# Reviewing nanobody replacements against a DinB family protein

The target is a DinB family protein from Bacteroidota, and the sequence may represent just one domain of it.

Target sequence: MQKQIADRIIFLCDVLPDKFRQIPAADFQTWPQPTKWSQQEILGHLIDSAANNHQRFVRGQIEDTPTVFYQQDQWVNIQAYQQENKDILISLWESYNRHLAHVITQVANENLEKECRGKDGSTVTLAFLIEDYLRHLEHHLHQIIVY

The binding site spans a histidine-rich helical surface and an adjacent pair of strands joined by a loop. The binder is a nanobody, numbered sequentially along its chain.

Starting design: QVQLQESGGGLVQAGGSLTLSCAVSGLTDSLDVVGWFRQAPGKEREFVAAIFWSNGYAYYTDSVKGRFTISRDNAKNTVFLQMNSLKPEDTAVYYCAAVDFVEDFGLFIPDNFDYWGQGTQVTVSS

Predicted starting complex, target first:
């Protein structure tokens, strides 16, 4: 499970950054609707997802059912990804996801049943969170580019 | 459009079992999550259980873990909630709900679900 998820993340990191760089900056920054993120903001959201799930993958192995959640829209707005350098965002997304792939491979099988707590007080296992990270990642990547 | 129809509610004694069904129809290819909420009299609608449409991963609120099981019949687009060891506090109207995408597991709240059934009453007598 961990190796399969990590290998997929590495594949996406090997293929997608060059494709992102080929998207014209005007298109990358276009808001498709007033209430929807641009492609650049989606990439920023994926960096935020990496940061928060980094917390879950590490703290979930150390702490007893740590509470980890965040306010996704507010994080994108406050960080002003729309105004940041595109190449910096692409490089950060790639590097952070390569690191998370490594972290995922290092989660021992005995820790897969350890849990984190979410906003609503419910709990899920690290096994679920690792699979869900990839589901969420590819959902938003498909909003940026066809692959 | 997605349409949801619940069935299987009723009256049952404490310690008993009941199976709820939710028939899912319409444009189901885009669904991410189908699940169950419940609303007891005078209370807010609360999350019970959900199943991820693509991989069948099941998720439960703490108060029903080990007693309730959510499942999907892939051939019939039907979601089931098997309720065992029922308690009077499980008495509520149970709603089937669905959404095209959930950002995070801790966000299974009514406002994040787009499609709702009419509800089915479950009453657990002591």
């Amino acid at each position: 499970m961990q190796k399969q998820i990590a290998d997929r993340i590495i594949f996406l990191c090997d293929v997608l950054p060059d494709k992102f760089r080929q998207i014209p900056a005007a298109d990358f920054q276009t808001w498709p609707q007033p209430t929807k993120w641009s492609q650049q903001e989606i990439l920023g959201h994926l960096i935020d997802s990496a940061a928060n799930n980094h917390q879950r993958f590490v703290r979930g192995q150390i702490e007893d059912t740590p509470t980890v959640f965040y306010q996704q829209d507010q994080w994108v707005n406050i960080q002003a990804y729309q105004q940041e350098n595109k190449d910096i965002l692409i490089s950060l997304w790639e590097s952070y996801n390569r690191h998370l792939a490594h972290v995922i491979t290092q989660v021992a099988n005995e820790n897969l049943e350890k849990e984190c707590r979410g906003k609503d007080g419910s709990t899920v296992t690290l096994a679920f969170l690792i699979e869900d990270y990839l589901r969420h990642l590819e959902h938003h990547l498909h909003q940026i580019i066809v692959y | 459009q997605v349409q949801l129809q619940e069935s299987g509610g009723g009256l049952v004694q404490a310690g008993g079992s009941l199976t709820l069904s939710c028939a899912v129809s319409g444009l189901t290819d885009s669904l991410d999550v189908v699940g169950w909420f419940r609303q007891a009299p005078g209370k807010e609608r609360e999350f019970v259980a959900a199943i991820f449409w693509s991989n069948g991963y099941a998720y439960y609120t703490d108060s029903v873990k080990g007693r309730f099981t959510i499942s999907r019949d892939n051939a019939k687009n039907t979601v089931f909630l098997q309720m065992n060891s029922l308690k009077p506090e499980d008495t509520a109207v149970y709603y089937c709900a669905a959404v095209d995408f959930v950002e995070d597991f801790g966000l299974f709240i009514p406002d994040n679900f787009d499609y709702w059934g009419q509800g089915t009453q479950v009453t657990v007598s002591s």

At the outset, the binder's CDR3 loop reaches both parts of the site and CDR2 rests around the target's Phe128, while CDR1 and the framework supply salt bridges. Each candidate is compared with the incumbent, the best design so far.

All structures and effects described here are a model's predictions, unverified by experiment.

## Tyr57Pro

Proline in place of the binder's Tyr57, in CDR2, is predicted to be deleterious. Both residues lie against the target's Phe128, but proline offers less surface and constrains the backbone, either of which might explain the loss.

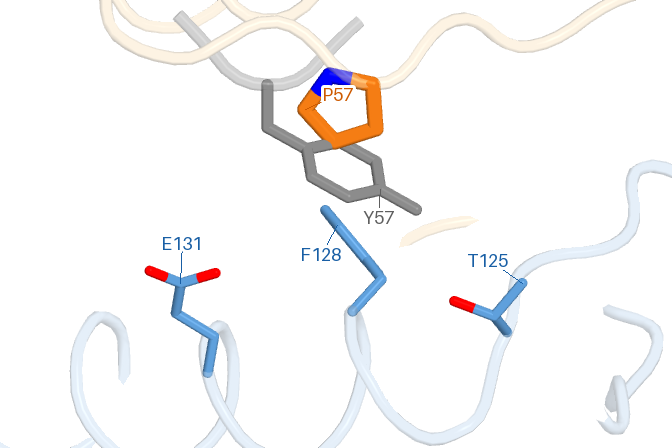
Proline replaces Tyr57 near the target's Thr125, Phe128 and Glu131, with the old side chain gray, the new one orange and target residues blue. Throughout, dashed lines are the polar contacts of just the one model drawn; a bond that most other predictions lack is treated as absent in the text.

## Phe101Tyr, Glu103Ser and Gly106Val

Tyrosine in place of Phe101, serine in place of Glu103 and valine in place of Gly106 give a large predicted loss. The model cannot place this candidate reliably. In the incumbent, these CDR3 residues respectively cover the target's Arg135, His136 and His139, hydrogen-bond to its His45, His136 and His140, and pair with the backbone of its Asp120. Any of the replacements could be responsible.

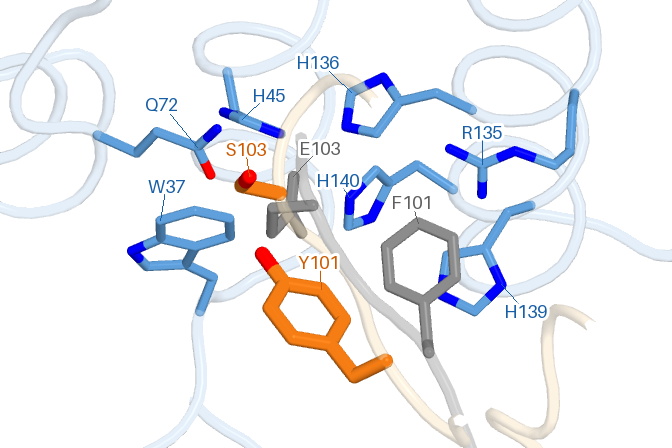
Phe101Tyr and Glu103Ser are shown with the target's His45, Arg135, His136, His139 and His140.

## Phe52Tyr, Asp100Glu and Leu107Asp

With tyrosine in place of Phe52, glutamate in place of Asp100 and aspartate in place of Leu107, computed binding goes up. Leu107 only grazes the target's Lys119, whereas aspartate forms a salt bridge with it. Tyr52 stays against the target's Phe128 but leaves Arg135, and position 100 has no lasting contact either way. The charge pair is a plausible cause, though it is not isolated. This candidate becomes the incumbent.

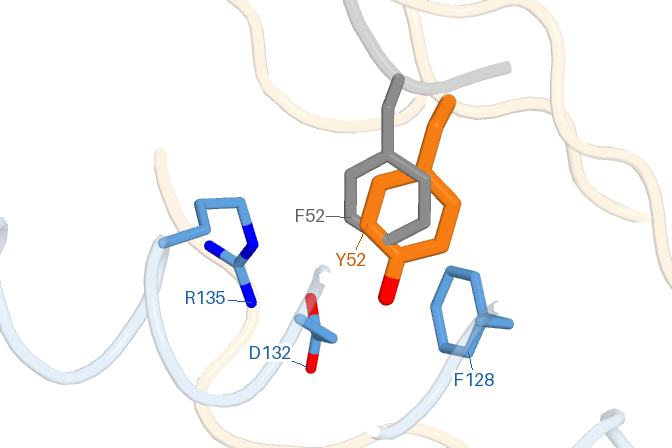
Phe52Tyr is shown with the target's Phe128, Asp132 and Arg135.

## Asp32Asn, Phe101Leu and Phe105Asp

Asparagine in place of Asp32, leucine in place of Phe101 and aspartate in place of Phe105 are predicted to diminish binding sharply. No dependable binding arrangement emerges. The candidate gives up the charge that pairs with the target's Arg135 and shrinks the side chain over its histidines. It also puts a carboxylate where a ring meets the target's Val124 and Leu129, a probably costly burial of charge.

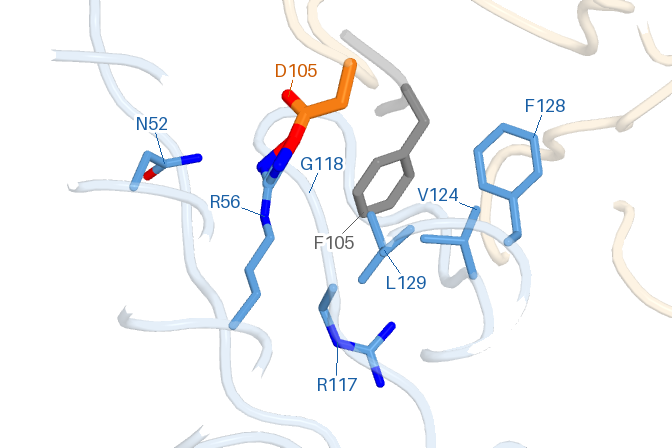
Phe105Asp is shown with the target's Arg56, Arg117, Val124 and Leu129.

## Phe113Ile

Isoleucine in place of Phe113, in CDR3, is predicted to be beneficial. Neither side chain holds a steady contact with the target. Elsewhere, the binder's Asp107 gains a hydrogen bond to the target's Gln72, while Gly106 loses its backbone bonds and Phe105 leaves the target's Arg56. These mixed changes do not explain the gain, though the loop may settle differently. Ile113 is carried forward.

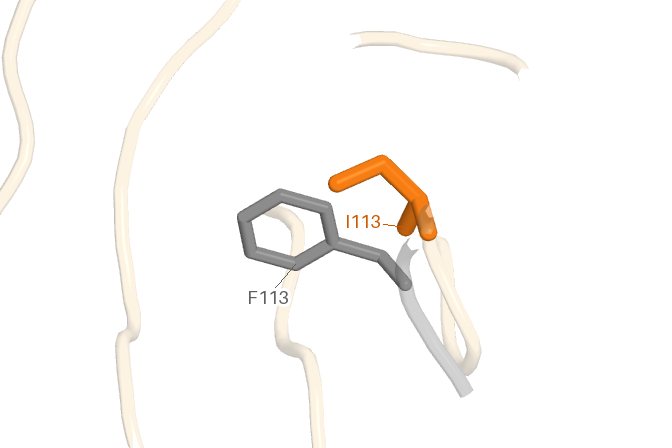
Phe113Ile is shown with no target residue close enough to draw.

## Tyr57Leu and Asp104His

A large predicted loss follows from leucine in place of Tyr57 and histidine in place of Asp104. In the incumbent, Tyr57 spans the target's Val124 and Phe128 and hydrogen-bonds to the Thr125 backbone; of these, leucine keeps only Phe128. His104 trades a salt bridge with the target's Arg56 for contacts with Tyr70 and Gln72. Both lost polar links may matter.

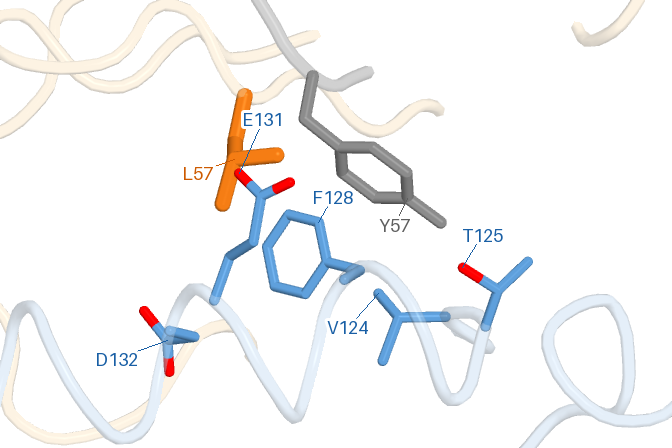
Tyr57Leu is shown with the target's Val124, Thr125, Phe128 and Glu131.

## Phe105Leu

Computed binding goes down with leucine in place of Phe105. Leucine still meets the target's Arg117, Gly118 and Val124 but no longer reaches Leu129. Hydrophobicity alone seems insufficient in a hollow that the longer, flat ring fills better.

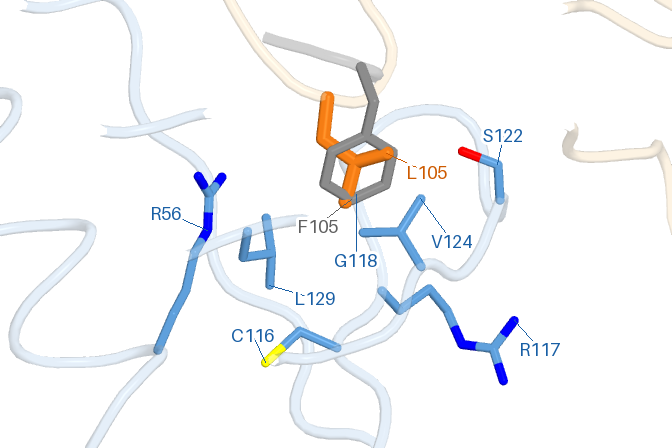
Phe105Leu is shown with the target's Arg117, Gly118, Val124 and Leu129.

## Phe105Tyr and Asp107Tyr

Tyrosine in place of both Phe105 and Asp107 is predicted to be deleterious. Tyr105 keeps the ring's contacts and adds hydrogen bonds to the target's backbone at Cys116, Arg117 and Gly118. Tyr107 exchanges the Lys119 salt bridge for packing against the target's Phe69, Gln72 and Lys119, while the binder's Val102 loses its backbone bond to Arg135. The new bonds may not repay the cost of burying a hydroxyl or shifting the loop.

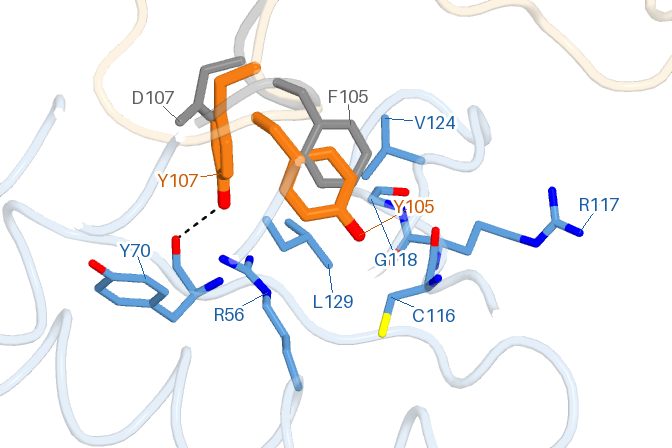
Phe105Tyr and Asp107Tyr are shown with the target's Tyr70, Cys116, Arg117 and Gly118.

## Tyr57Phe, Tyr59Ile and Phe101Asn

Phenylalanine in place of Tyr57, isoleucine in place of Tyr59 and asparagine in place of Phe101 send computed binding far down. Lacking a hydroxyl, Phe57 loses the bond to the target's Thr125, and it also leaves Val124. Ile59 misses the target's Ser122, and Asn101 offers a hydrogen bond to His139 instead of aromatic packing. The damage may be shared.

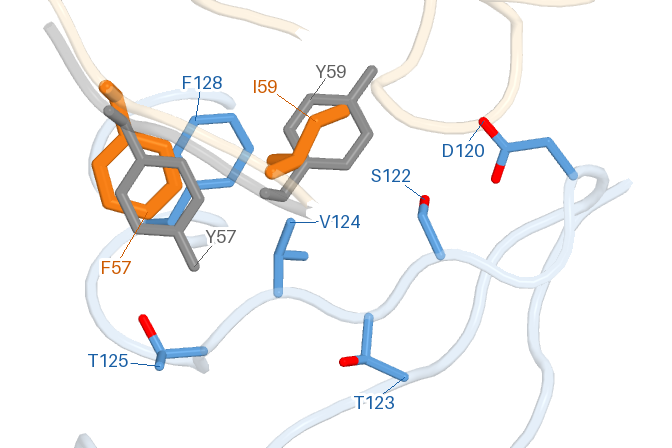
Tyr57Phe and Tyr59Ile are shown with the target's Ser122, Val124, Thr125 and Phe128.

## Val102Leu and Ile109Leu

Leucine in place of both Val102 and Ile109 is predicted to boost binding. Position 102 still bonds to the target's Arg135 through its own backbone, and position 109 only brushes the target's loop. The binder's Phe105 gains contact with the target's Thr123. Removing branching next to the backbone may help CDR3 seat itself, though the contacts reveal little. Both leucines join the incumbent.

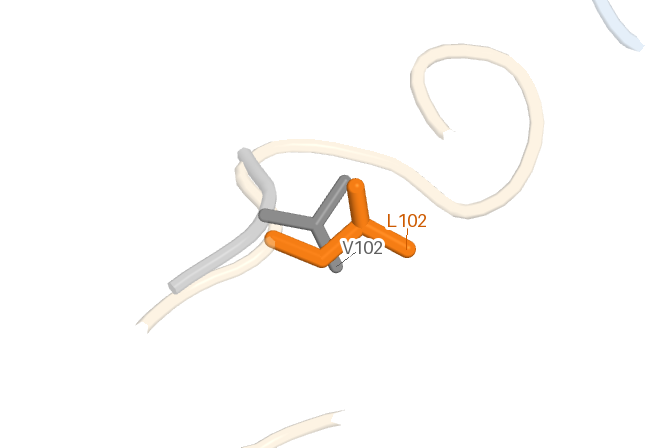
Val102Leu is shown without target residues, none being near enough to draw.

## Glu103Ile

Isoleucine in place of Glu103 brings a predicted loss. Glutamate hydrogen-bonds to the target's His45, His136 and His140, whereas isoleucine merely rests against Gln72. The histidine cluster appears to favor a carboxylate, whose role a hydrocarbon cannot fill.

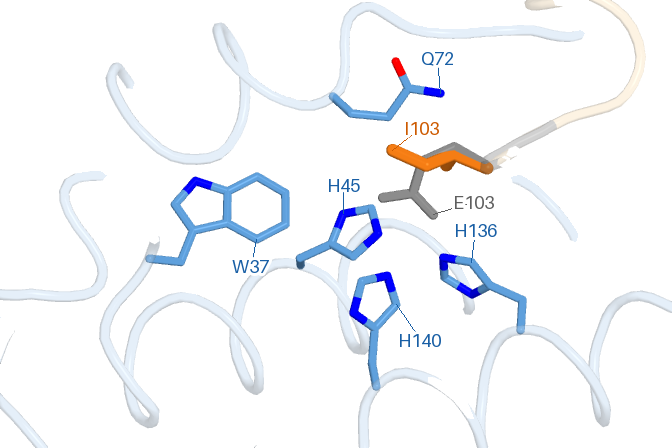
Glu103Ile is shown with the target's His45, Gln72, His136 and His140.

## Tyr57Arg, Phe101Met and Asp104Glu

Arginine in place of Tyr57, methionine in place of Phe101 and glutamate in place of Asp104 are predicted to be strongly deleterious. Arg57 gains a salt bridge with the target's Glu131 but forfeits Val124 and Thr125. Met101 stays on the target's histidines while leaving Arg135, and Glu104 preserves the Arg56 bridge. The missing rings are the likelier cause, though neither is isolated.

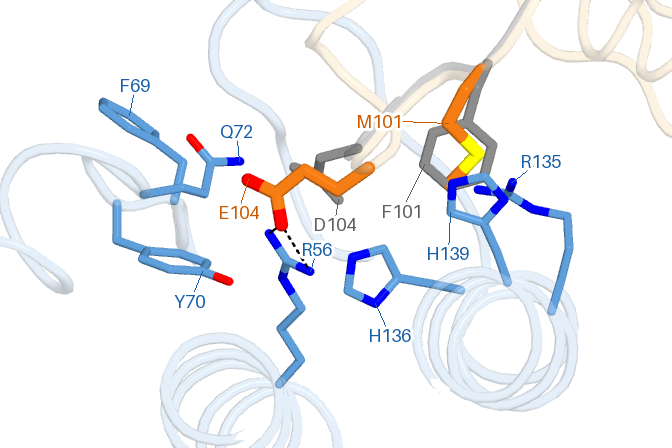
Phe101Met and Asp104Glu are shown with the target's Arg56, Arg135, His136 and His139.

## Asn55Ser and Tyr57Glu

With serine in place of Asn55 and glutamate in place of Tyr57, the model predicts a loss. Asn55 has only marginal contact to surrender. Glu57 loses the target's Val124 and Thr125 and sits near its Glu131, where like charges probably repel.

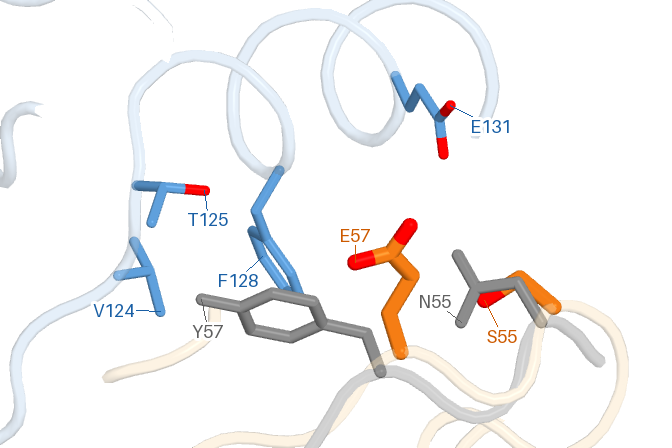
Asn55Ser and Tyr57Glu are shown with the target's Val124, Thr125, Phe128 and Glu131.

## Tyr52Phe and Phe101Pro

Computed binding drops steeply with phenylalanine in place of Tyr52 and proline in place of Phe101. Position 52 still lies against the target's Phe128. Pro101 makes no sustained contact, and the binder's Asp32 loses its bridge to the target's Arg135. Proline is the stronger suspect, since the starting design accommodates Phe52.

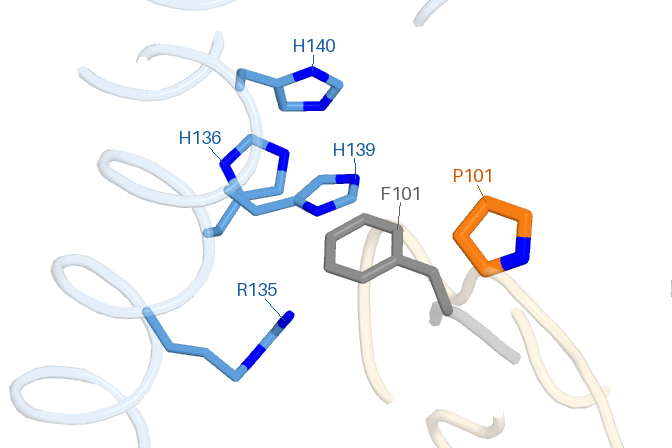
Phe101Pro is shown with the target's Arg135, His136, His139 and His140.

## Asp107Tyr

Tyrosine in place of Asp107, on its own, is predicted to be neutral. Packing against the target's Phe69 and Lys119, with a hydrogen bond to the Tyr70 backbone, apparently offsets the lost links to Lys119 and Gln72. This points to Tyr105 as the problem in the earlier tyrosine pair, although the incumbent has since changed. Asp107 stays.

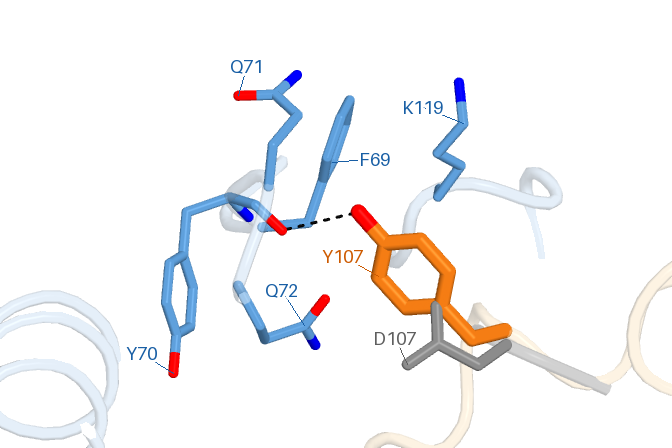
Asp107Tyr is shown with the target's Phe69, Tyr70, Gln72 and Lys119.

## The final design

The best design carries Tyr52, Glu100, Leu102, Asp107, Leu109 and Ile113. Its predicted binding is far better than that of the start, and its interface is modelled with confidence.

Final sequence: QVQLQESGGGLVQAGGSLTLSCAVSGLTDSLDVVGWFRQAPGKEREFVAAIYWSNGYAYYTDSVKGRFTISRDNAKNTVFLQMNSLKPEDTAVYYCAAVEFLEDFGDFLPDNIDYWGQGTQVTVSS

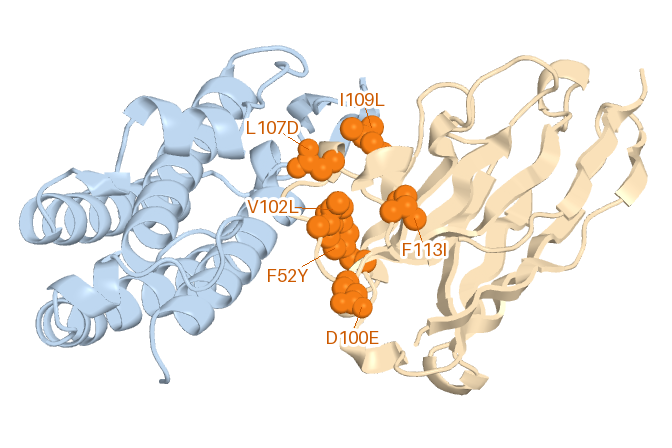
The final complex shows the target in pale blue and the binder in pale orange, with side chains that differ from the start as orange spheres.

## What this target wants

The predictions favor phenylalanine at binder position 105, against the target's strands and Leu129, and glutamate at 103, facing His45, His136 and His140. They also favor Tyr57, which combines packing on the target's Phe128 with a bond to the Thr125 backbone. Phe101 appears worth keeping over the target's Arg135, His136 and His139: every candidate replacing it shows a large predicted loss, though always alongside other replacements.

Around this core, the binder's Tyr52 and Tyr59 add packing, while its Asp32, Asp62, Lys65 and Asp104 pair with the target's Arg135, Arg117, Glu115 and Arg56, respectively. Position 107 accepts aspartate or tyrosine.

The predictions argue against shrinking or charging the central aromatic residues, or making position 103 hydrophobic. They favor preserving those anchors and varying the CDR3 positions whose side chains have little contact with the target, such as 102, 109 and 113.